Student: The binder covers a mostly helical surface, with some adjoining loops, on an archaeal HEPN domain-containing protein. The target sequence is: MVNTRAVTPSLHQNYLQKAQECFASAQDAFAKNHWNSCVINAVYSGISAEYALTVFHLSQRCIGERHNEVLQLIRQIKVLPGMDLNKKIQQLSSLLGLKNQAEYEEKLITSNEADLALKHAERFLDWAKELTR

The starting design, a 90-residue minibinder, is: MTDKEIKESLVELAKLARKGDQEKGLKIKDELLAEMIKEDDEDMINLIFFLANALTNYEEAKESADILKDMLKDADLDEDIREKILDEFR

Here is the predicted structure of the unmutated complex.
């Protein structure tokens, strides 16, 4: 069961803008070797891009950022190619999996984790832009 | 690491996630990631992140078992290893 709120589909553009801004911040943080900040921004880029997809296609978004709800709602978009969707869900799941380490846990994000997060966020955002044209 | 050691470590990570043993689990995560980044194995990297996230989000990970099934299918793993990992989330 996924808790959602209705959003006018044209407002997906605002979520794309937020996703792009977060992604740009992640790139800047990566260039400065700020690995933790890079991942935090990459994760929020991915979440905002998912909101753009579900607002555009389903006129709704998740109320929170609970990983299972975010991943389950995007699966309801029937027009998305099945093979691409599964891979993109895996990329988004991977990105969300770093959120706790980046925000709460005492262990620092490594440069490898930041690089992977940035790569996955970019791929997901590009895909979301393509599918919200 | 050898292929055998990688597969055994993935199963152990799944077991540690079920137990909630973050200290041991994160150590195995770091070892696996270092190896899979060298090989540029995106499918294995995604699986490792899922299992590592389950160290602190196990009940949510169980709700996403269908995603885990897809990750295991895409990763280059023997069927018995896939079943051992999946069993920890049933």
């Amino acid at each position: 069961m996924v808790n959602t709120r209705a959003v006018t589909p044209s407002l997906h553009q605002n979520y794309l803008q937020k996703a792009q801004e977060c992604f740009a911040s992640a790139q800047d943080a990566f260039a400065k070797n700020h690995w933790n900040s890079c991942v935090i921004n990459a994760v929020y880029s991915g979440i905002s891009a998912e909101y753009a997809l579900t607002v555009f296609h389903l006129s709704q978004r998740c109320i929170g950022e609970r990983h299972n709800e975010v991943l389950q709602l995007i699966r309801q978009i029937k027009v998305l190619p099945g093979m691409d969707l599964n891979k993109k869900i895996q990329q988004l799941s991977s990105l969300l999996g770093l959120k706790n380490q980046a925000e709460y846990e005492e262990k620092l994000i490594t440069s490898n984790e930041a690089d992977l997060a940035l790569k996955h966020a970019e791929r997901f955002l590009d895909w979301a832009k393509e599918l919200t044209r | 690491m050898t292929d055998k050691e990688i597969k055994e470590s993935l199963v152990e990570l799944a077991k540690l996630a079920r137990k909630g043993d973050q200290e041991k689990g994160l150590k195995i995560k770091d070892e696996l990631l270092a190896e899979m980044i060298k090989e540029d194995d995106e499918d294995m990297i995604n699986l490792i992140f899922f299992l590592a996230n389950a160290l602190t989000n196990y009940e949510e990970a169980k709700e996403s078992a269908d995603i885990l099934k897809d990750m295991l299918k895409d990763a280059d793993l023997d069927e018995d290893i896939r079943e051992k990992i999946l069993d920890e989330f049933r």

Tutor: It meets that surface mainly through its second, third and fourth helices. Every structure and binding verdict here is computed, not measured. We compare each mutant with the baseline, meaning the best design so far.

Student: Does E60Y enhance binding to the target?

Tutor: No, it reduces predicted binding sharply. Glu60, on the binder's fourth helix, lies against target His67 and Asn68 and hydrogen-bonds to their backbone. With tyrosine, the binder has no reliable placement, perhaps because a bulky ring cannot replace the carboxylate's backbone bonds.

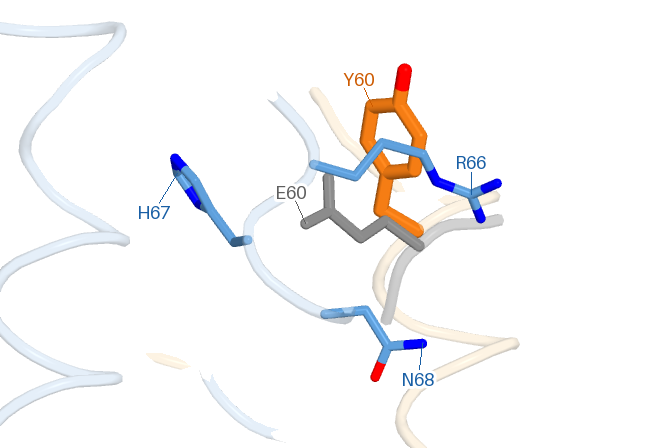
E60Y is shown with the old side chain in gray, the new one in orange, and target Arg66, His67 and Asn68 in blue. In every panel, a dashed line is a polar contact in that particular model; only those that persist from model to model count as bonds in the text.

Student: Should D30G, D43N and N57F go into affinity maturation together?

Tutor: No, they seem to undermine predicted binding badly. In the baseline, Asp30 and Asp43 form salt bridges with target Lys107 and Lys87, while Asn57, in a binder loop, hydrogen-bonds to target Asn100. The substitutions remove both charges and the Asn57 amide, but the resulting complex is too uncertain to show which loss matters.

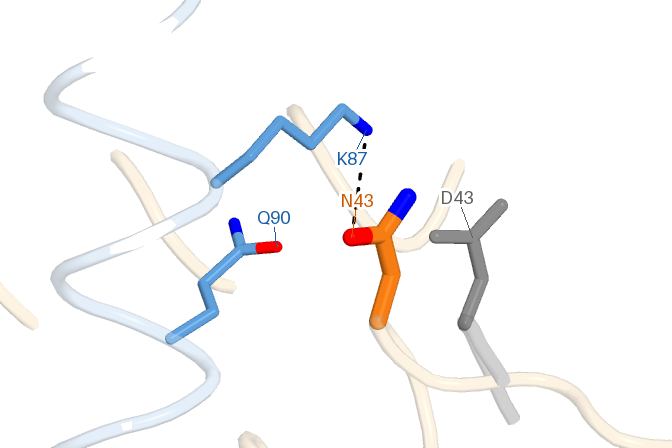
D43N is shown beside target Lys87 and Gln90.

Student: What does I67V do to the strength of the complex?

Tutor: Nothing notable is predicted, so the baseline stays. Ile67, on the binder's fourth helix, rests against target Leu71 and Ile89, whereas the shorter valine keeps only Ile89. New contacts elsewhere, including a salt bridge from binder Asp70 to target Arg75, may compensate.

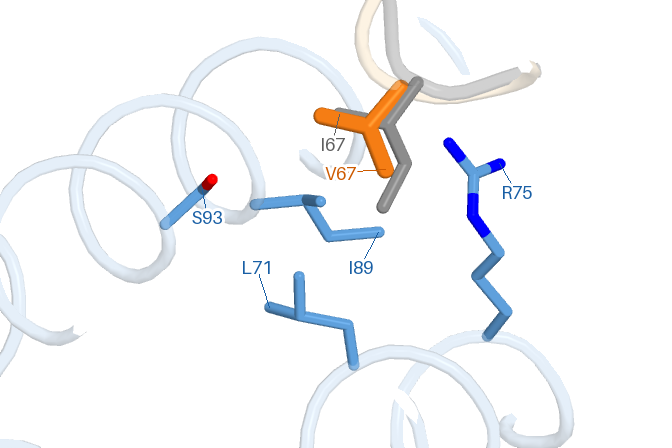
I67V is shown among target Leu71, Arg75, Ile89 and Ser93.

Student: Would you estimate that E60F improves, impairs or maintains binding?

Tutor: It likely impairs binding, going by the prediction. Phenylalanine settles against target Asn68 and Leu71, but its ring cannot make glutamate's backbone hydrogen bonds. Binder Asn57 also loses its bond to target Asn100. The added packing apparently falls short of repaying such losses.

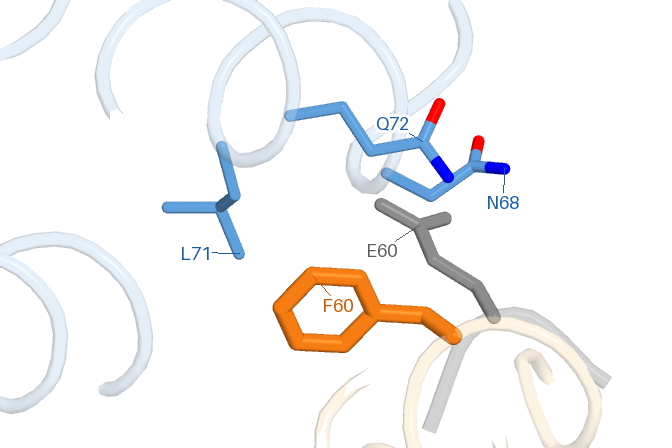
E60F is shown near target Asn68, Leu71 and Gln72, with the old binder laid onto the new pose.

Student: Does the mutant with D43K, I45V and F50W enhance binding?

Tutor: No, computed binding drops steeply. All three lie on the binder's third helix. D43K puts a positive charge where aspartate pairs with target Lys87, I45V shortens a side chain touching target Leu116, and F50W enlarges a ring that grazes target Ser93. Repulsion is plausible, but no trustworthy arrangement emerges to support it.

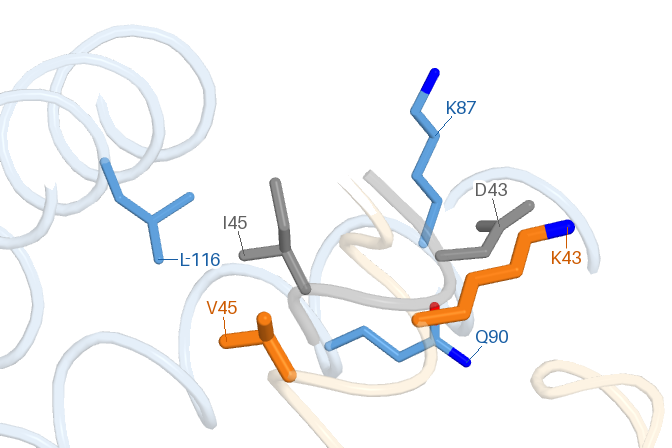
I45V and D43K are shown with target Lys87, Gln90 and Leu116.

Student: Should we take L26I, I45A and E60H forward?

Tutor: No, they are predicted to undermine binding severely. Binder Leu26 leans on target Lys107, binder Ile45 covers target Leu116, and binder Glu60 holds the target backbone. The mutant alters all these sites and cannot be docked with confidence, so no single substitution takes the blame.

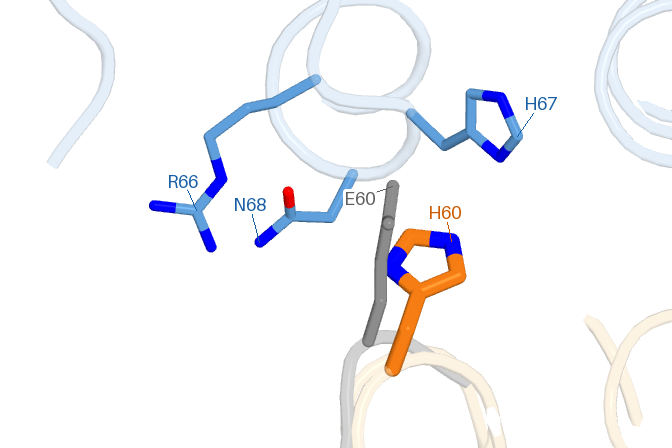
E60H is shown beside target Arg66, His67 and Asn68.

Student: What do D30E, I45Y and D70Y do to the complex?

Tutor: They weaken it in the prediction. D30E lengthens the acid paired with target Lys107. Tyrosines replace binder Ile45, against target Leu116, and binder Asp70, which skims target Asn86 and Gln90. The extra bulk may fit poorly, though the mutant's placement is too doubtful to tell.

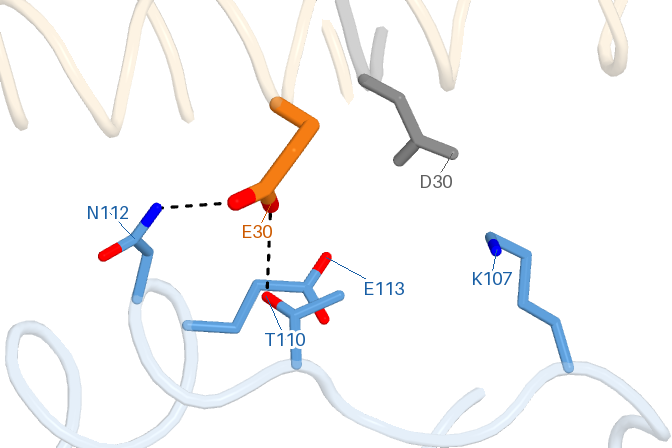
D30E is shown with target Lys107, Thr110, Asn112 and Glu113.

Student: Is F49I likely to improve, impair or maintain binding?

Tutor: It is predicted to improve binding greatly, and becomes the baseline. Phe49, on the binder's third helix, contacts target Ser94, Leu98 and Leu116. Isoleucine keeps the first two and trades Leu116 for Gly97. Glycine leaves the target helix exposed, and a compact hydrophobic side chain may nestle there better than a ring. Binder Glu42 and Asn46 also gain contact with target His120, although some hydrogen bonds elsewhere disappear.

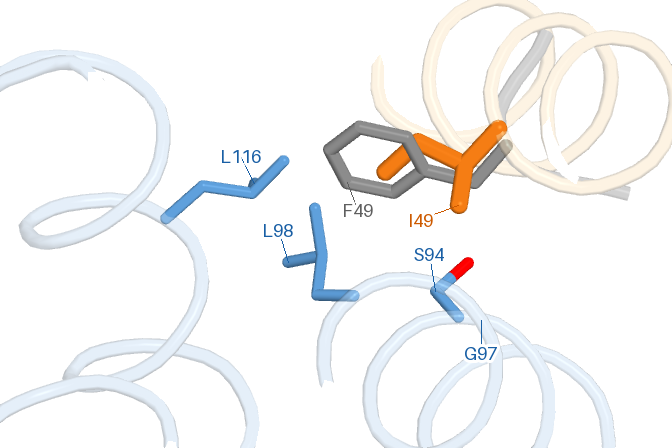
F49I is shown among target Ser94, Gly97, Leu98 and Leu116.

Student: Does adding L26F, K29L and I49N enhance binding?

Tutor: No, it greatly reduces predicted binding and leaves the binder's position unresolved. L26F enlarges a residue just brushing target Lys107, K29L removes the charge paired with target Glu113, and I49N puts a polar amide where isoleucine meets target Leu98. Either of the last two could be costly, but neither is tested alone.

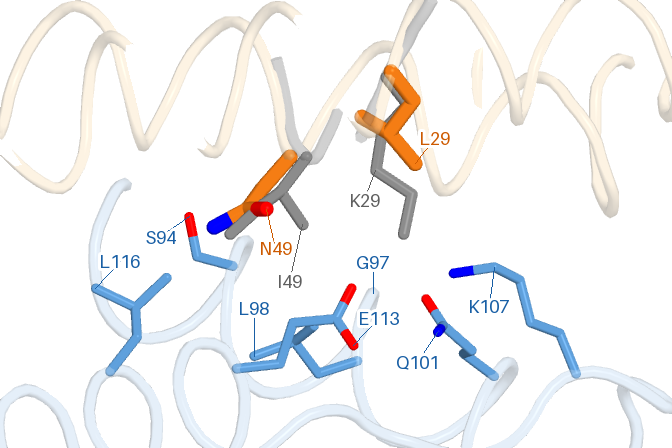
I49N and K29L are shown near target Gly97, Leu98, Lys107 and Glu113, with the mutant laid onto the earlier design's pose.

Student: Do Q22N, E60H and M71T belong in affinity maturation?

Tutor: No, together they seem to undermine modelled binding heavily. Binder His60 touches target His67 and Asn68 but lacks glutamate's hydrogen bonds to His67. Binder Thr71 scarcely reaches target Gln90, which methionine lies against, and Q22N loses a faint contact with target Glu105 and Glu106. The lost hydrogen bonds are a reasonable suspect, given the other mutants at position 60.

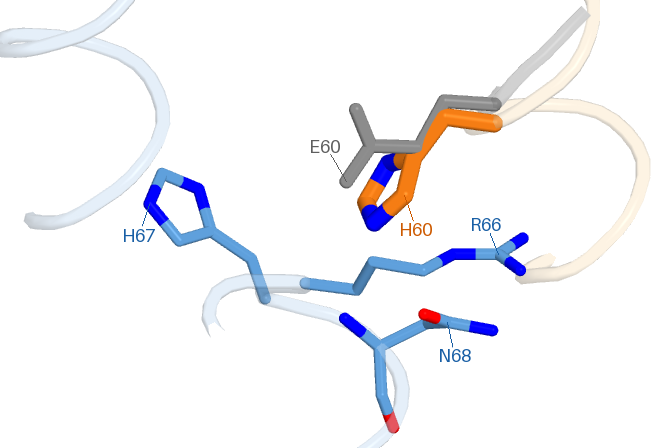
E60H is shown with target Arg66, His67 and Asn68.

Student: How does S64N affect the strength of the complex?

Tutor: It has no notable predicted effect and is not kept. In this baseline, Ser64 on the fourth helix only grazes target Asn68. Asparagine also brushes target Leu71 and Gln72, but makes no firm contact.

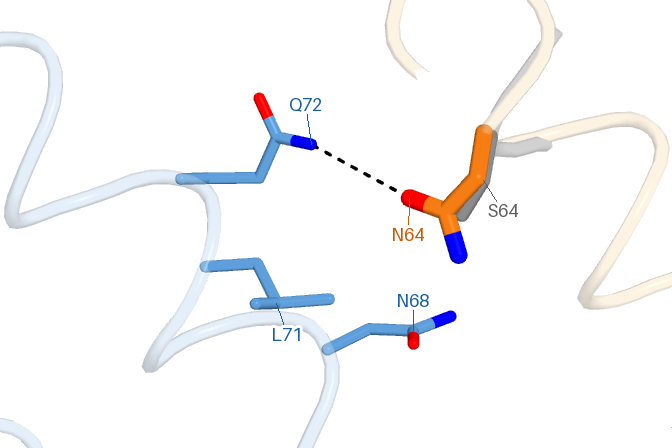
S64N is shown near target Asn68, Leu71 and Gln72.

Student: What is your estimate for Q22K?

Tutor: It likely maintains predicted binding, and the baseline stands. Gln22, on the binder's second helix, lies at the edge of target Glu105 and Glu106. Lysine might seem a natural partner for those acids, yet it forms no lasting contact with the target.

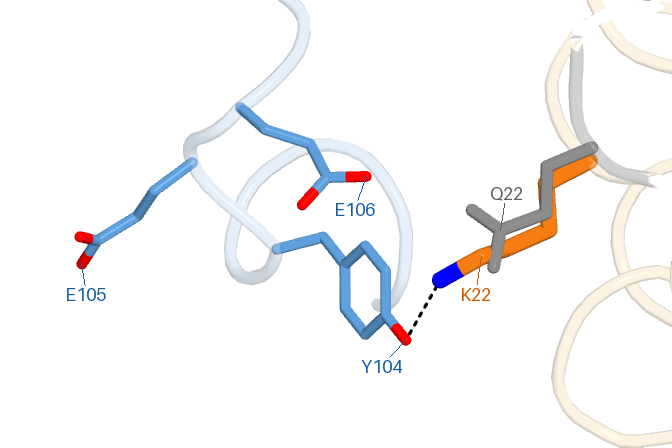
Q22K is shown with target Tyr104, Glu105 and Glu106.

Student: Does L26E enhance binding?

Tutor: No, predicted binding is essentially unaltered, so leucine stays. Glutamate turns a glancing contact with target Lys107 into packing and a salt bridge. Meanwhile, binder Asn53 and Thr56 lose hydrogen bonds to target Asn100 and Glu105, which may cancel the gain.

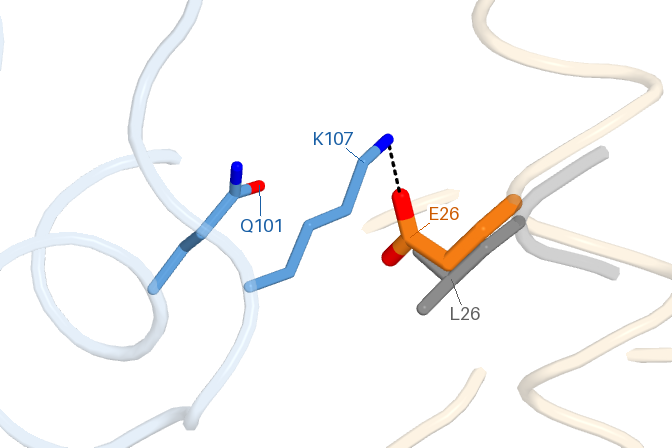
L26E is shown beside target Gln101 and Lys107.

Student: Should D30G alone go into affinity maturation?

Tutor: No, it seems to undermine predicted binding. Asp30, on the binder's second helix, pairs with target Lys107 while sitting near the like-charged target Glu113. Glycine engages neither, suggesting that the salt bridge outweighs the repulsion. Glycine may also loosen the helix.

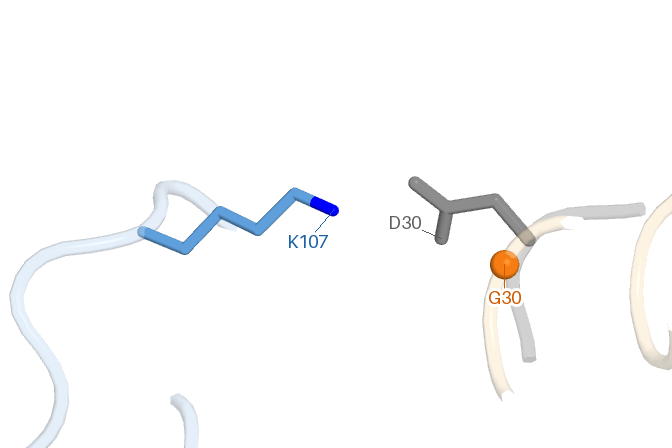
D30G is shown with target Lys107.

Student: What does I67F do to the complex?

Tutor: It is expected to weaken it. The ring keeps target Ile89 but leaves Leu71 for Gln90 and Ser93. Elsewhere, binder Glu63 loses its salt bridge to target Arg66, and binder Thr56 lets go of target Glu105. Since valine also gives up Leu71 without a predicted penalty, bulk seems the likelier problem.

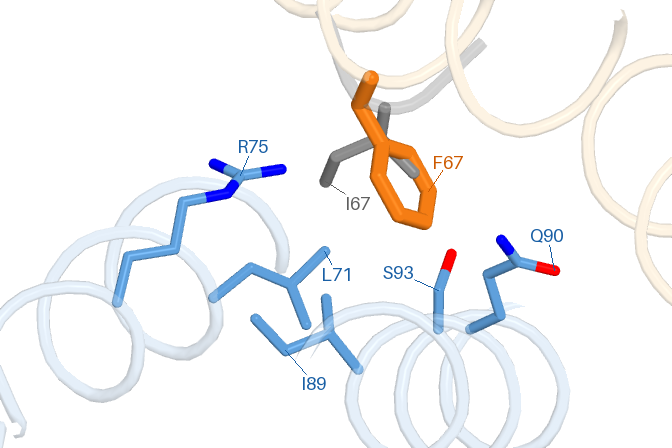
I67F is shown among target Leu71, Ile89, Gln90 and Ser93.

Student: Would T56D improve, impair or maintain binding?

Tutor: It likely impairs computed binding. Thr56, on the binder's third helix, rests against target Glu105 and hydrogen-bonds to it. Aspartate replaces that hydroxyl donor with a negative charge, probably turning attraction into repulsion.

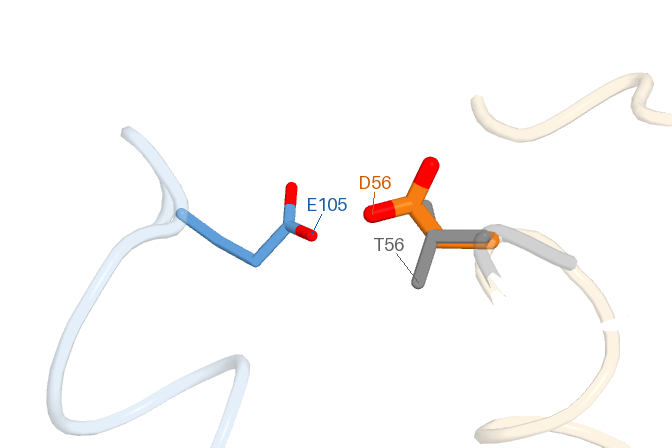
T56D is shown beside target Glu105.

Student: Does combining E42H, N53F and D70E enhance binding?

Tutor: No, it reduces predicted binding by a wide margin. Binder Glu42 hydrogen-bonds to target Gln91, touches His120 and pairs with Arg123, whereas histidine merely skims Arg123. Binder Phe53 keeps target Gly97 and gains His67 but loses the bond to Asn100. D70E gives up the salt bridge to target Arg75. The lost polar contacts may explain the drop, though their shares are unknown.

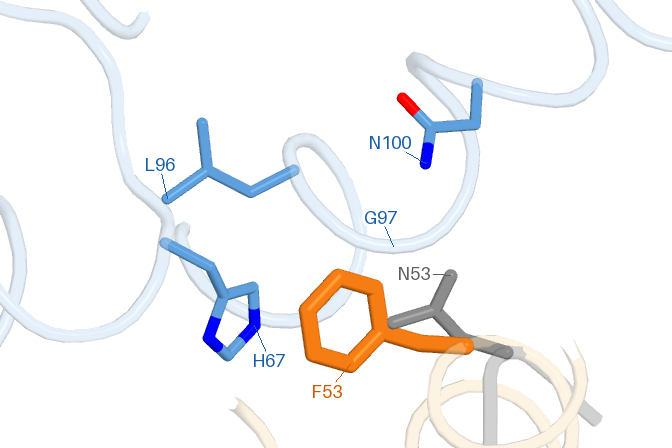
N53F is shown with target His67, Leu96, Gly97 and Asn100.

Student: Should L26N, I37T and R82K go into affinity maturation?

Tutor: Yes, they seem to boost predicted binding, and all three join the baseline. On the binder's second helix, Asn26 sits more fully against target Lys107 than leucine does, and Thr37 adds a hydrogen bond to the existing contact with target Asn112. Binder position 82, on the fifth helix, has no persistent target contact either way. Binder Lys29 and Asn57 also regain bonds to target Gln101 and Asn100. Better polar matching may be responsible, but the credit belongs to the set.

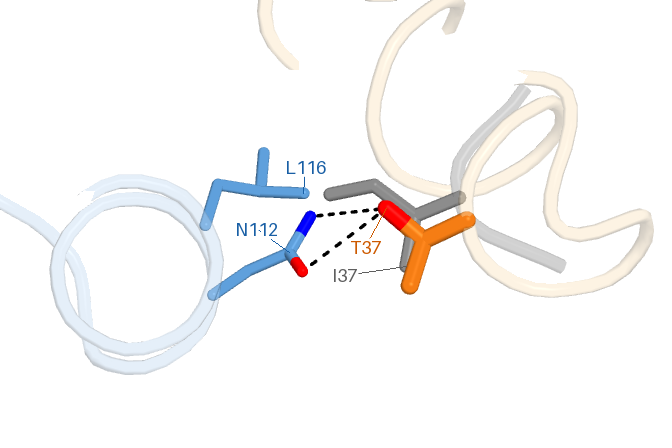
I37T is shown beside target Asn112 and Leu116.

Student: What does N53H do to the strength of the complex?

Tutor: It strengthens it in the prediction and is carried forward. Asn53, on the binder's third helix, lies against target Gly97. Histidine keeps that contact and reaches target His67, while binder Glu63 gains packing with target Asn68. The ring's extra reach probably helps. Phenylalanine touches the same residues, but its accompanying substitutions prevent a fair comparison.

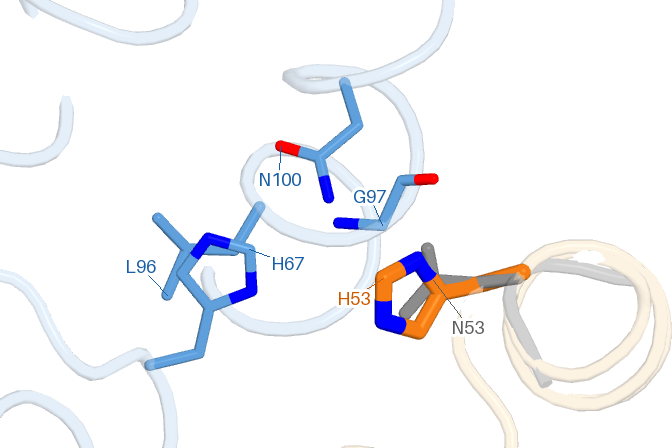
N53H is shown with target His67, Leu96, Gly97 and Asn100.

Student: Which design comes out best overall?

Tutor: The one carrying L26N, I37T, F49I, N53H and R82K. Its interface is confidently modelled, and its predicted binding is far better than the starting design's. Its sequence is: MTDKEIKESLVELAKLARKGDQEKGNKIKDELLAEMTKEDDEDMINLIIFLAHALTNYEEAKESADILKDMLKDADLDEDIKEKILDEFR

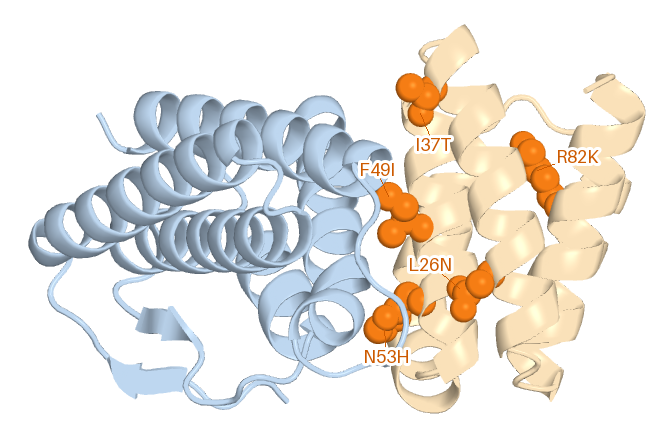
The final complex is shown with the target in pale blue, the binder in pale orange, and side chains that differ from the start as orange spheres.

Student: So what does this target want from a binder?

Tutor: The predictions favor compact hydrophobic side chains amid well-matched polar ones. The clearest gain is binder Ile49 against target Ser94, Gly97 and Leu98, with binder His53 extending the contact to target His67. Binder position 67 accepts isoleucine or valine against target Ile89. Binder Ile45 and Met71 cover target Leu116 and Gln90, though neither is tested alone.

Among polar contacts, they favor binder Glu60 at the backbone of target His67, binder Asp30 opposite target Lys107, and the hydroxyl of binder Thr56 beside target Glu105. Combined substitutions offer weaker support for small polar residues at binder positions 26 and 37, and for keeping binder Lys29, Glu42, Asp43 and Asp70 paired with target Glu113, Arg123, Lys87 and Arg75, respectively.

The predictions disfavor aromatic rings at binder positions 49, 60 and 67, an acid at 56 and glycine at 30. Simply adding an opposite charge near a charged target residue, as at binder positions 22 and 26, brings no predicted gain.